# Mutating a minibinder against a Streptomyces NucA/NucB deoxyribonuclease domain-containing protein

Target: MPGATPSNPVSFPAPVVRCDNALKGYPRSYGCVFPQSKNVIQYSLSGYVKEVAKHIKDAQASGLPGAYGGRTVLQRLYDDRQIRRNRRTSCPDSLPRPAGKSCDEYAFASTYQGGALLGRFSRRMVNETQNTDAGRDLNKFYTVNRILNKDPFQVAIVR

Starting binder: RRSSRRVLTFRLPSGGFTRDEAREAFEALLELLRRRAESTDDPDLRRILREAYDTIRRLYRRRFG

Backbone model:
Amino acid sequence: MPGATPSNPVSFPAPVVRCDNALKGYPRSYGCVFPQSKNVIQYSLSGYVKEVAKHIKDAQASGLPGAYGGRTVLQRLYDDRQIRRNRRTSCPDSLPRPAGKSCDEYAFASTYQGGALLGRFSRRMVNETQNTDAGRDLNKFYTVNRILNKDPFQVAIVR
Amino acid sequence: RRSSRRVLTFRLPSGGFTRDEAREAFEALLELLRRRAESTDDPDLRRILREAYDTIRRLYRRRFG
């Protein structure tokens, strides 16, 4: 419904625009976003990161948060110490890695829903190149959409 | 010299506003942004305010024509 607004504004957050210079060193160092919008990153089951996409689909089906269309979100986490805690919990260095594989984790270590902070996670050994490429795509998604600390997003798995 | 991080947040007119009230509030916000961008001698703040003006002006035009 274009133009529709809630009838009780004190019960709902007002729409906000955030403008910042938080991406210094990147091409769009200054910019504006709607931080309450739920940006969605897509991973394809038939694309170049299909093992990662399959892992995420299975992880979301098991009840982990952040599925597109669902009620839960992932929130970007900036604190490097907490990101490392998430990673060590979901994918510890002591975990054996088959040749050509690396440890993929969901939810992502770079989120408040990561394994240490949430207390639940999924891990899977996936093709190393696909895992690296998916991580690069996630970082680009954060930068392109100005997803800063605590900003929400969801993950869609498509064919 | 390291520049400081600047973050500005603008709350847009929403529920509880009539269409005319929302239009007026958007117009007042745009004028405030324009005036502050013109008056500041801080180039980082000026650029952020201009980005905000452009973004909010596009929303205003989309909503009110």

All structures and binding changes described here were computational predictions, not laboratory measurements.

1. The first variant was V7I/A52V. The binder's strand residue Val7 lay against the target's Arg18 and Asp20, and its helical Ala52 against target Cys19. The pair was predicted to be deleterious, and no reliable complex emerged. Both mutations added branched bulk, so crowding at either site was plausible.

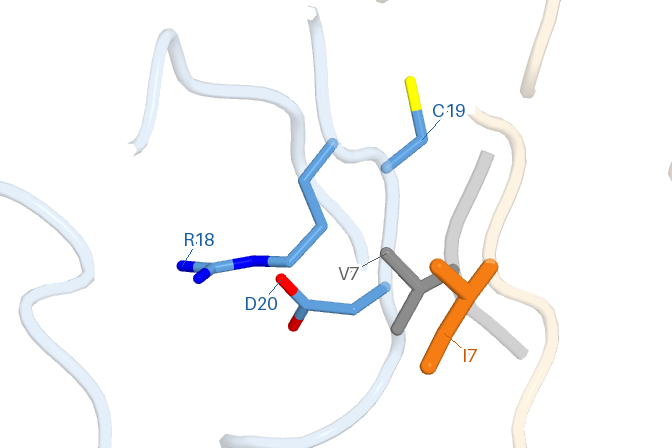
V7I beside target Arg18, Cys19 and Asp20, with the old side chain gray, the new one orange and target residues blue. Throughout, dashed lines are the polar contacts of just the one model drawn; the text goes by what most predictions agree on, which may be fewer bonds.

2. G16R replaced a loop glycine that grazed target Pro6. It was predicted to be beneficial and entered the parent sequence. Arg16 only brushed target Val10, but binder Phe17 gained a backbone hydrogen bond to that residue, and binder Arg63 met target Phe12. Replacing flexible glycine may have steadied the loop.

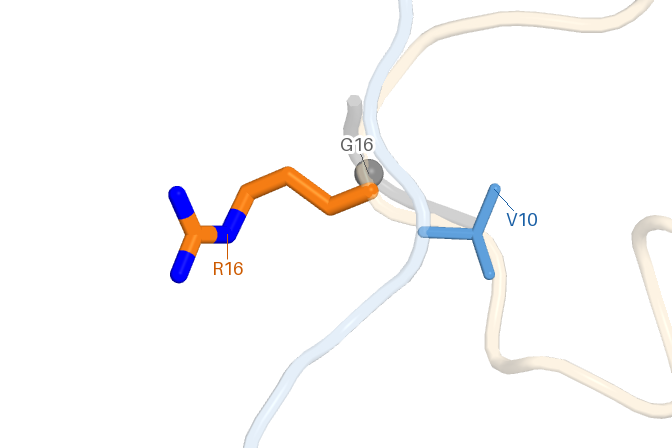
G16R near target Val10, with the old binder laid onto the new pose.

3. L12A/F17L altered two loop residues. Leu12 rested on target Pro15 and Val17 and hydrogen-bonded to the Pro15 backbone, while Phe17 bonded to target Val10. The predicted effect was deleterious. Ala12 kept its Pro15 contacts but fell short of Val17, and Leu17 lost the Val10 bond. Either loss could have mattered.

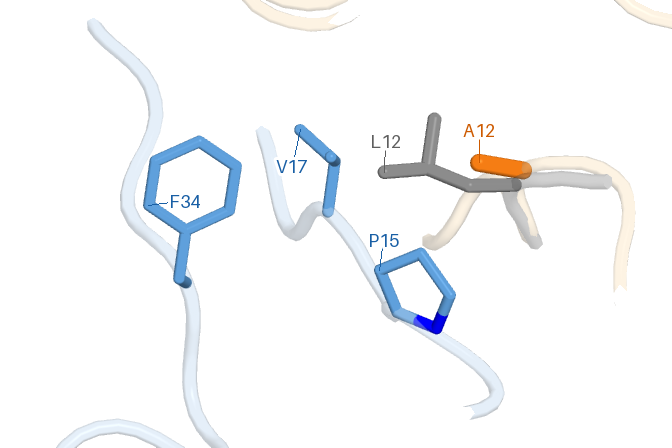
L12A with target Pro15, Val17 and Phe34.

4. In F10I/R19K, the original Phe10 paired through its backbone with target Val17 and covered target Cys19; binder Arg19, in the first helix, had no stable partner. This variant was predicted to be deleterious. Ile10 preserved the pairing but missed Cys19, and binder Phe17 lost its bond to target Val10. Isoleucine may have lacked the ring's reach, although R19K was not tested separately.

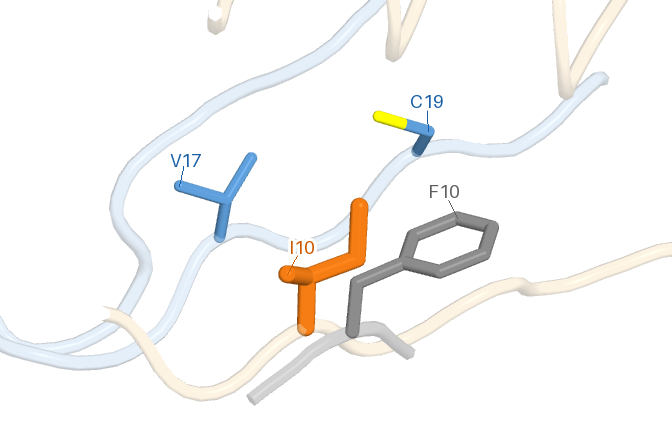
F10I with target Val17 and Cys19.

5. T18F/R19I changed loop residue Thr18, which touched target Pro6, along with the unengaged Arg19. The prediction was neutral, so the parent sequence stayed. Phe18 reached target Pro6 and Pro9, and Ile19 skimmed target Val10, while binder Ala52 lost target Cys19. Extra hydrophobic contact at this edge brought no net gain.

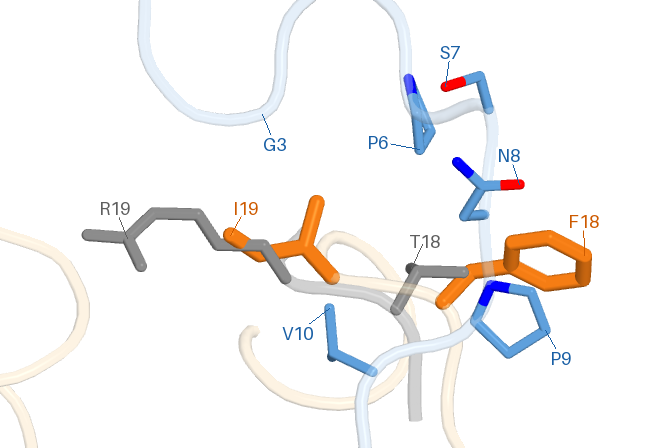
T18F/R19I along target Gly3 and Pro6 through Val10.

6. F26A removed a ring from the first helix that had no lasting contact with the target. It was predicted to be strongly deleterious, leaving no trustworthy binding mode. Interface contacts could not explain this; Phe26 may have supported the binder's own fold.

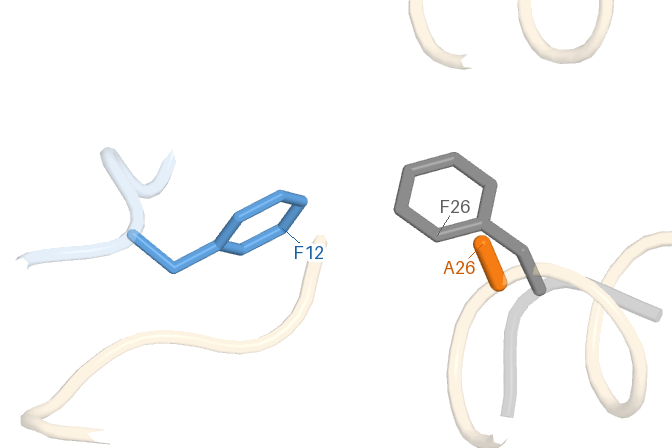
F26A shown with target Phe12.

7. R6E/P43E changed loop residue Arg6, whose backbone hydrogen-bonded to target Asn21, and Pro43, which sat clear of the target in the second helix. Together they were predicted to be deleterious. Glu6 kept the bonds and Glu43 found no partner, so contacts offered no explanation. Added negative charge near target Asp20 was one possibility.

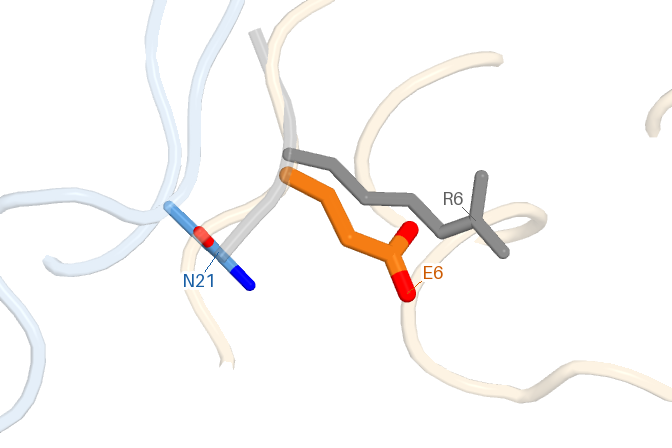
R6E beside target Asn21.

8. F17L/F26A combined mutations at Phe17, backbone-bonded to target Val10, and Phe26, which had no steady target partner. The outcome was predicted to be deleterious, though less so than F26A alone. Leu17 merely grazed target Asn8, Pro9 and Val10. Weaker internal packing may again have contributed, but why the double mutant fared better was unclear.

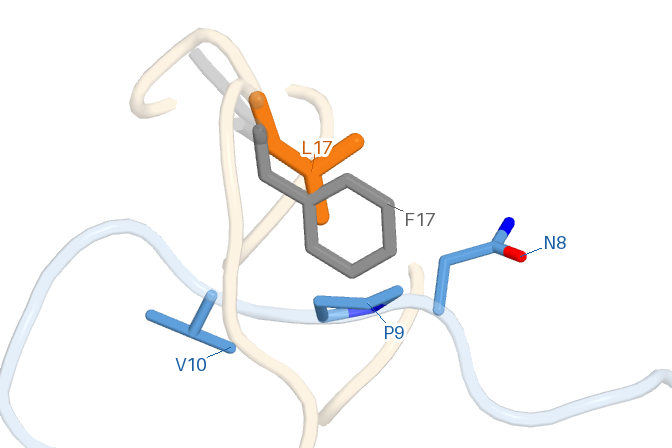
F17L near target Asn8, Pro9 and Val10, with the old binder laid onto the new pose.

9. V7K/L59N replaced Val7, on target Arg18 and Asp20, and helical Leu59, on target Phe34. It was predicted to be strongly deleterious, and the complex could not be placed reliably. Lysine might have repelled Arg18, and polar asparagine would be a poor partner for the Phe34 ring.

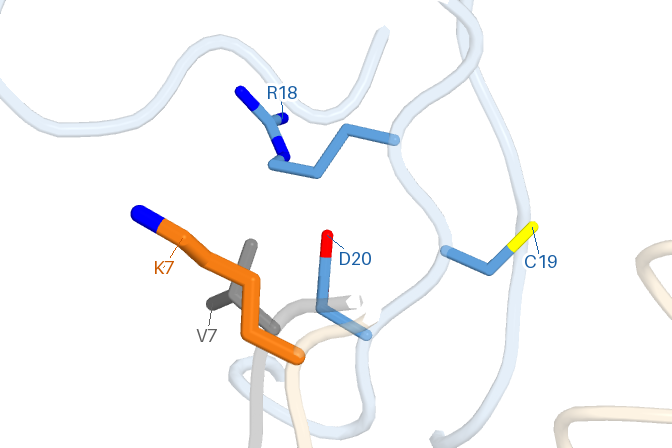
V7K with target Arg18, Cys19 and Asp20.

10. S3F/I48V changed loop residue Ser3, hydrogen-bonded to target Lys24, and helical Ile48, nestled among target Cys19, Asp20, Asn21 and Tyr30. The pair was predicted to be deleterious. Phe3 leaned on Asn21 and Lys24, while Val48 kept isoleucine's partners. The shorter valine may have filled that space less snugly, though the mutations were not separated.

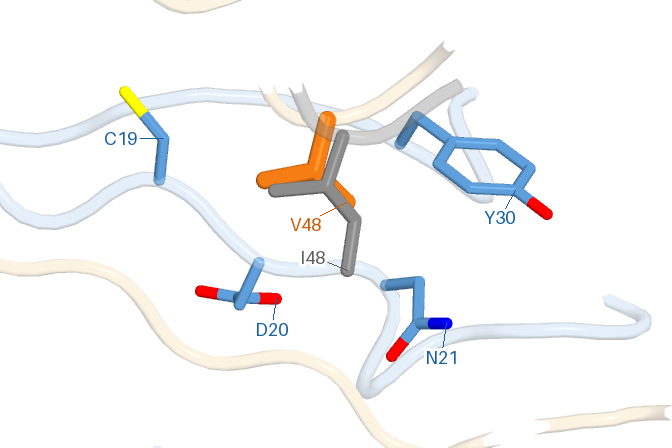
I48V among target Cys19, Asp20, Asn21 and Tyr30.

11. In P13Q/A52I, the original loop residue Pro13 lightly touched target Phe12, and Ala52 faced target Cys19. The predicted effect was strongly deleterious, with no dependable pose. Together with the first variant, this suggested little room at binder position 52, although losing proline's rigidity could also have hurt.

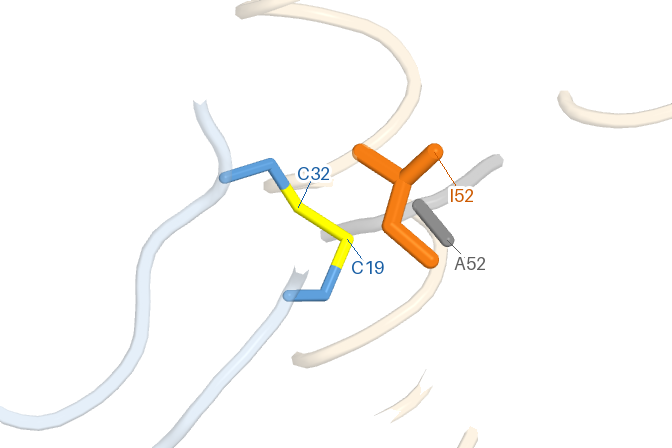
A52I with target Cys19 and Cys32.

12. E51I/A52S changed neighbours in the second helix: Glu51 lay on target Tyr30 and Gly31, and Ala52 on target Cys19. This was predicted to be deleterious. Both replacements kept those partners, leaving the cause uncertain. A hydroxyl may have suited the nonpolar cysteine surface poorly, and both new residues favor helices less.

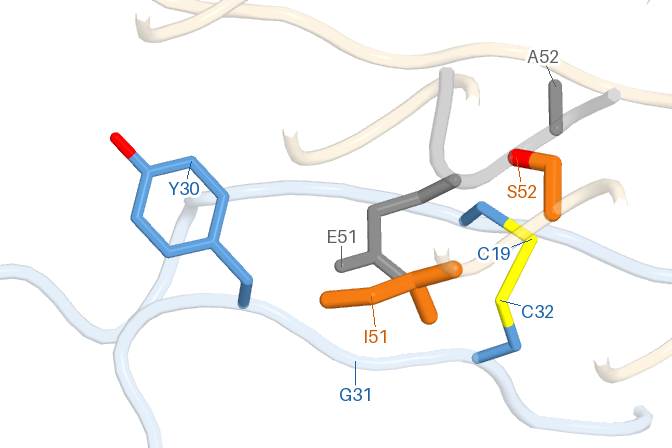
E51I/A52S with target Cys19, Tyr30, Gly31 and Cys32.

13. S4R/F17L altered loop residues whose backbones bonded to the target, Ser4 to Asn21 and Phe17 to Val10. The variant was predicted to be beneficial and became the parent sequence. Both bonds survived, and Leu17 also met target Phe12. Binder Arg16 and Thr18 engaged target Pro9, while binder Ala52 lost target Cys19. A better-seated loop may have helped, but F17L had also appeared in deleterious variants, and neither mutation could be credited alone.

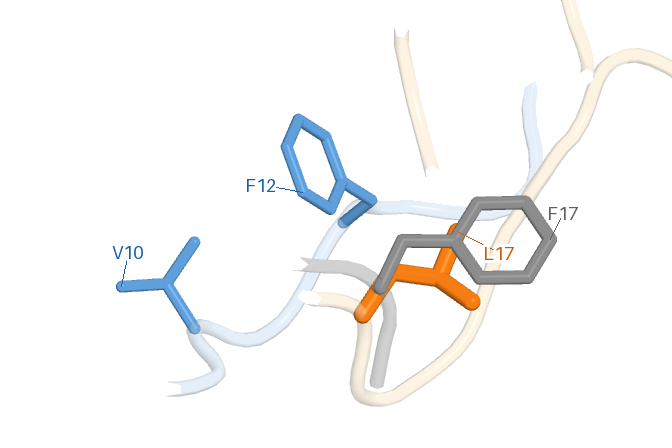
F17L with target Val10 and Phe12.

14. V7Y put an aromatic ring where Val7 met target Arg18 and Asp20. It was predicted to be deleterious. Tyr7 additionally reached target Ala22 and Leu148, and binder Ala52 regained target Cys19. However, binder Gly15 and Leu17 lost target Phe12, and binder Thr18 lost target Ser7. The larger side chain may have shifted the binder, trading distant contacts for local ones.

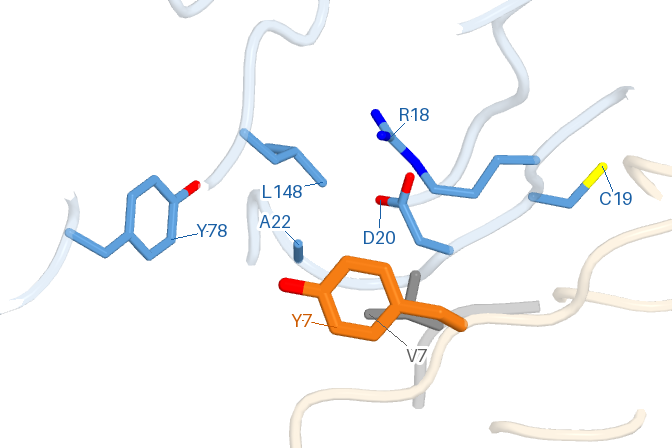
V7Y with target Arg18, Cys19, Asp20, Ala22, Tyr78 and Leu148.

15. S3F/R6Y replaced Ser3, bonded to target Lys24, and Arg6, whose backbone held target Asn21. The prediction was beneficial, and both mutations joined the parent sequence. The pose shifted: Phe3 settled against target Asn21, Pro27 and Arg28, and Tyr6 kept the backbone bonds. Binder Gly15 and Arg16 let go of target Phe12 and Pro9, respectively. Ring packing against proline may have compensated, though S3F was never tested alone.

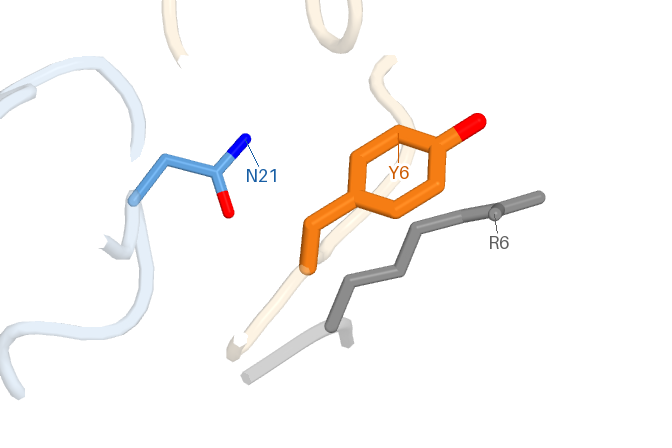
R6Y beside target Asn21.

16. T9Y/E51V changed strand residue Thr9, on target Val16, and helical Glu51, on target Tyr30. It was predicted to be beneficial and was carried forward. Tyr9 spanned target Val16, Arg18 and Pro35, Val51 rested on target Gly31, and binder Arg5 lost target Ala22. The ring's broader coverage was a plausible reason, but E51V may have shared the credit.

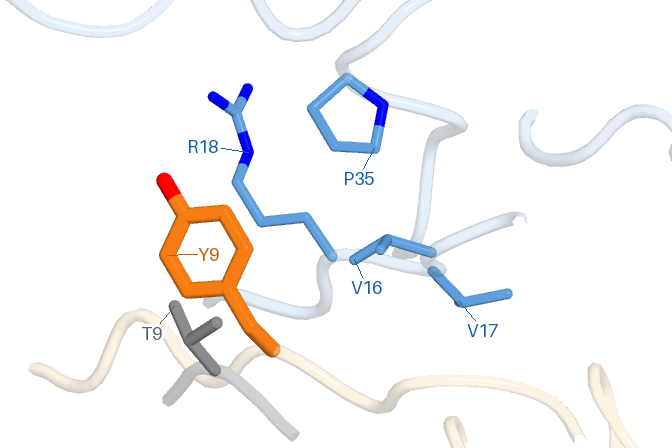
T9Y with target Val16, Val17, Arg18 and Pro35.

The best design, S3F/S4R/R6Y/T9Y/G16R/F17L/E51V, had a confidently modelled interface and was predicted to bind far better than the start.

Final binder: RRFRRYVLYFRLPSGRLTRDEAREAFEALLELLRRRAESTDDPDLRRILRVAYDTIRRLYRRRFG

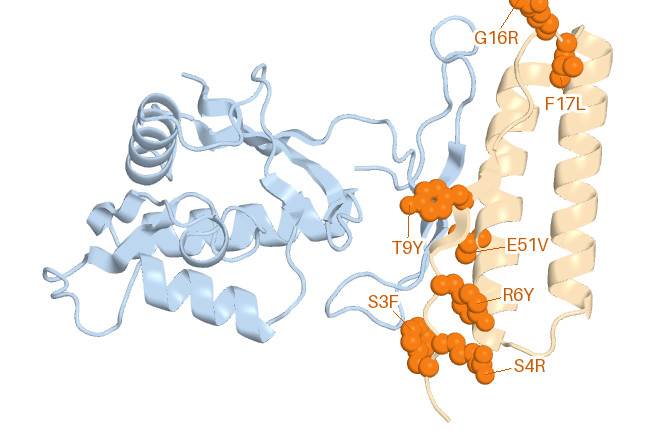
The final complex, with the target pale blue, the binder pale orange and side chains that differ from the start as orange spheres.

Overall, the predictions favored a binder whose backbone paired along the target's edge, with binder positions 4 and 6 bonded to Asn21, 8 to Cys19, 10 to Val17 and 12 to Pro15. Around this pairing, they favored compact valine at binder position 7, phenylalanine at 10 and leucine at 12. On the second helix, the binder's Ile48 and small Ala52 covered target Cys19, its Asp44 and Arg47 met target Tyr30, and its Thr55 and Leu59 met target Cys32 and Phe34.

Aromatic residues at binder positions 3, 6 and 9 featured in favored combinations, while arginine in place of Gly16 was the only gain isolated to one mutation. The predictions argued against removing binder Phe26 or enlarging Val7. Less certainly, since these mutations came in pairs, they disfavored bulk or polarity at 52, smaller side chains at 10, 12 and 48, a polar residue at 59, and added negative charge at 6 or 43.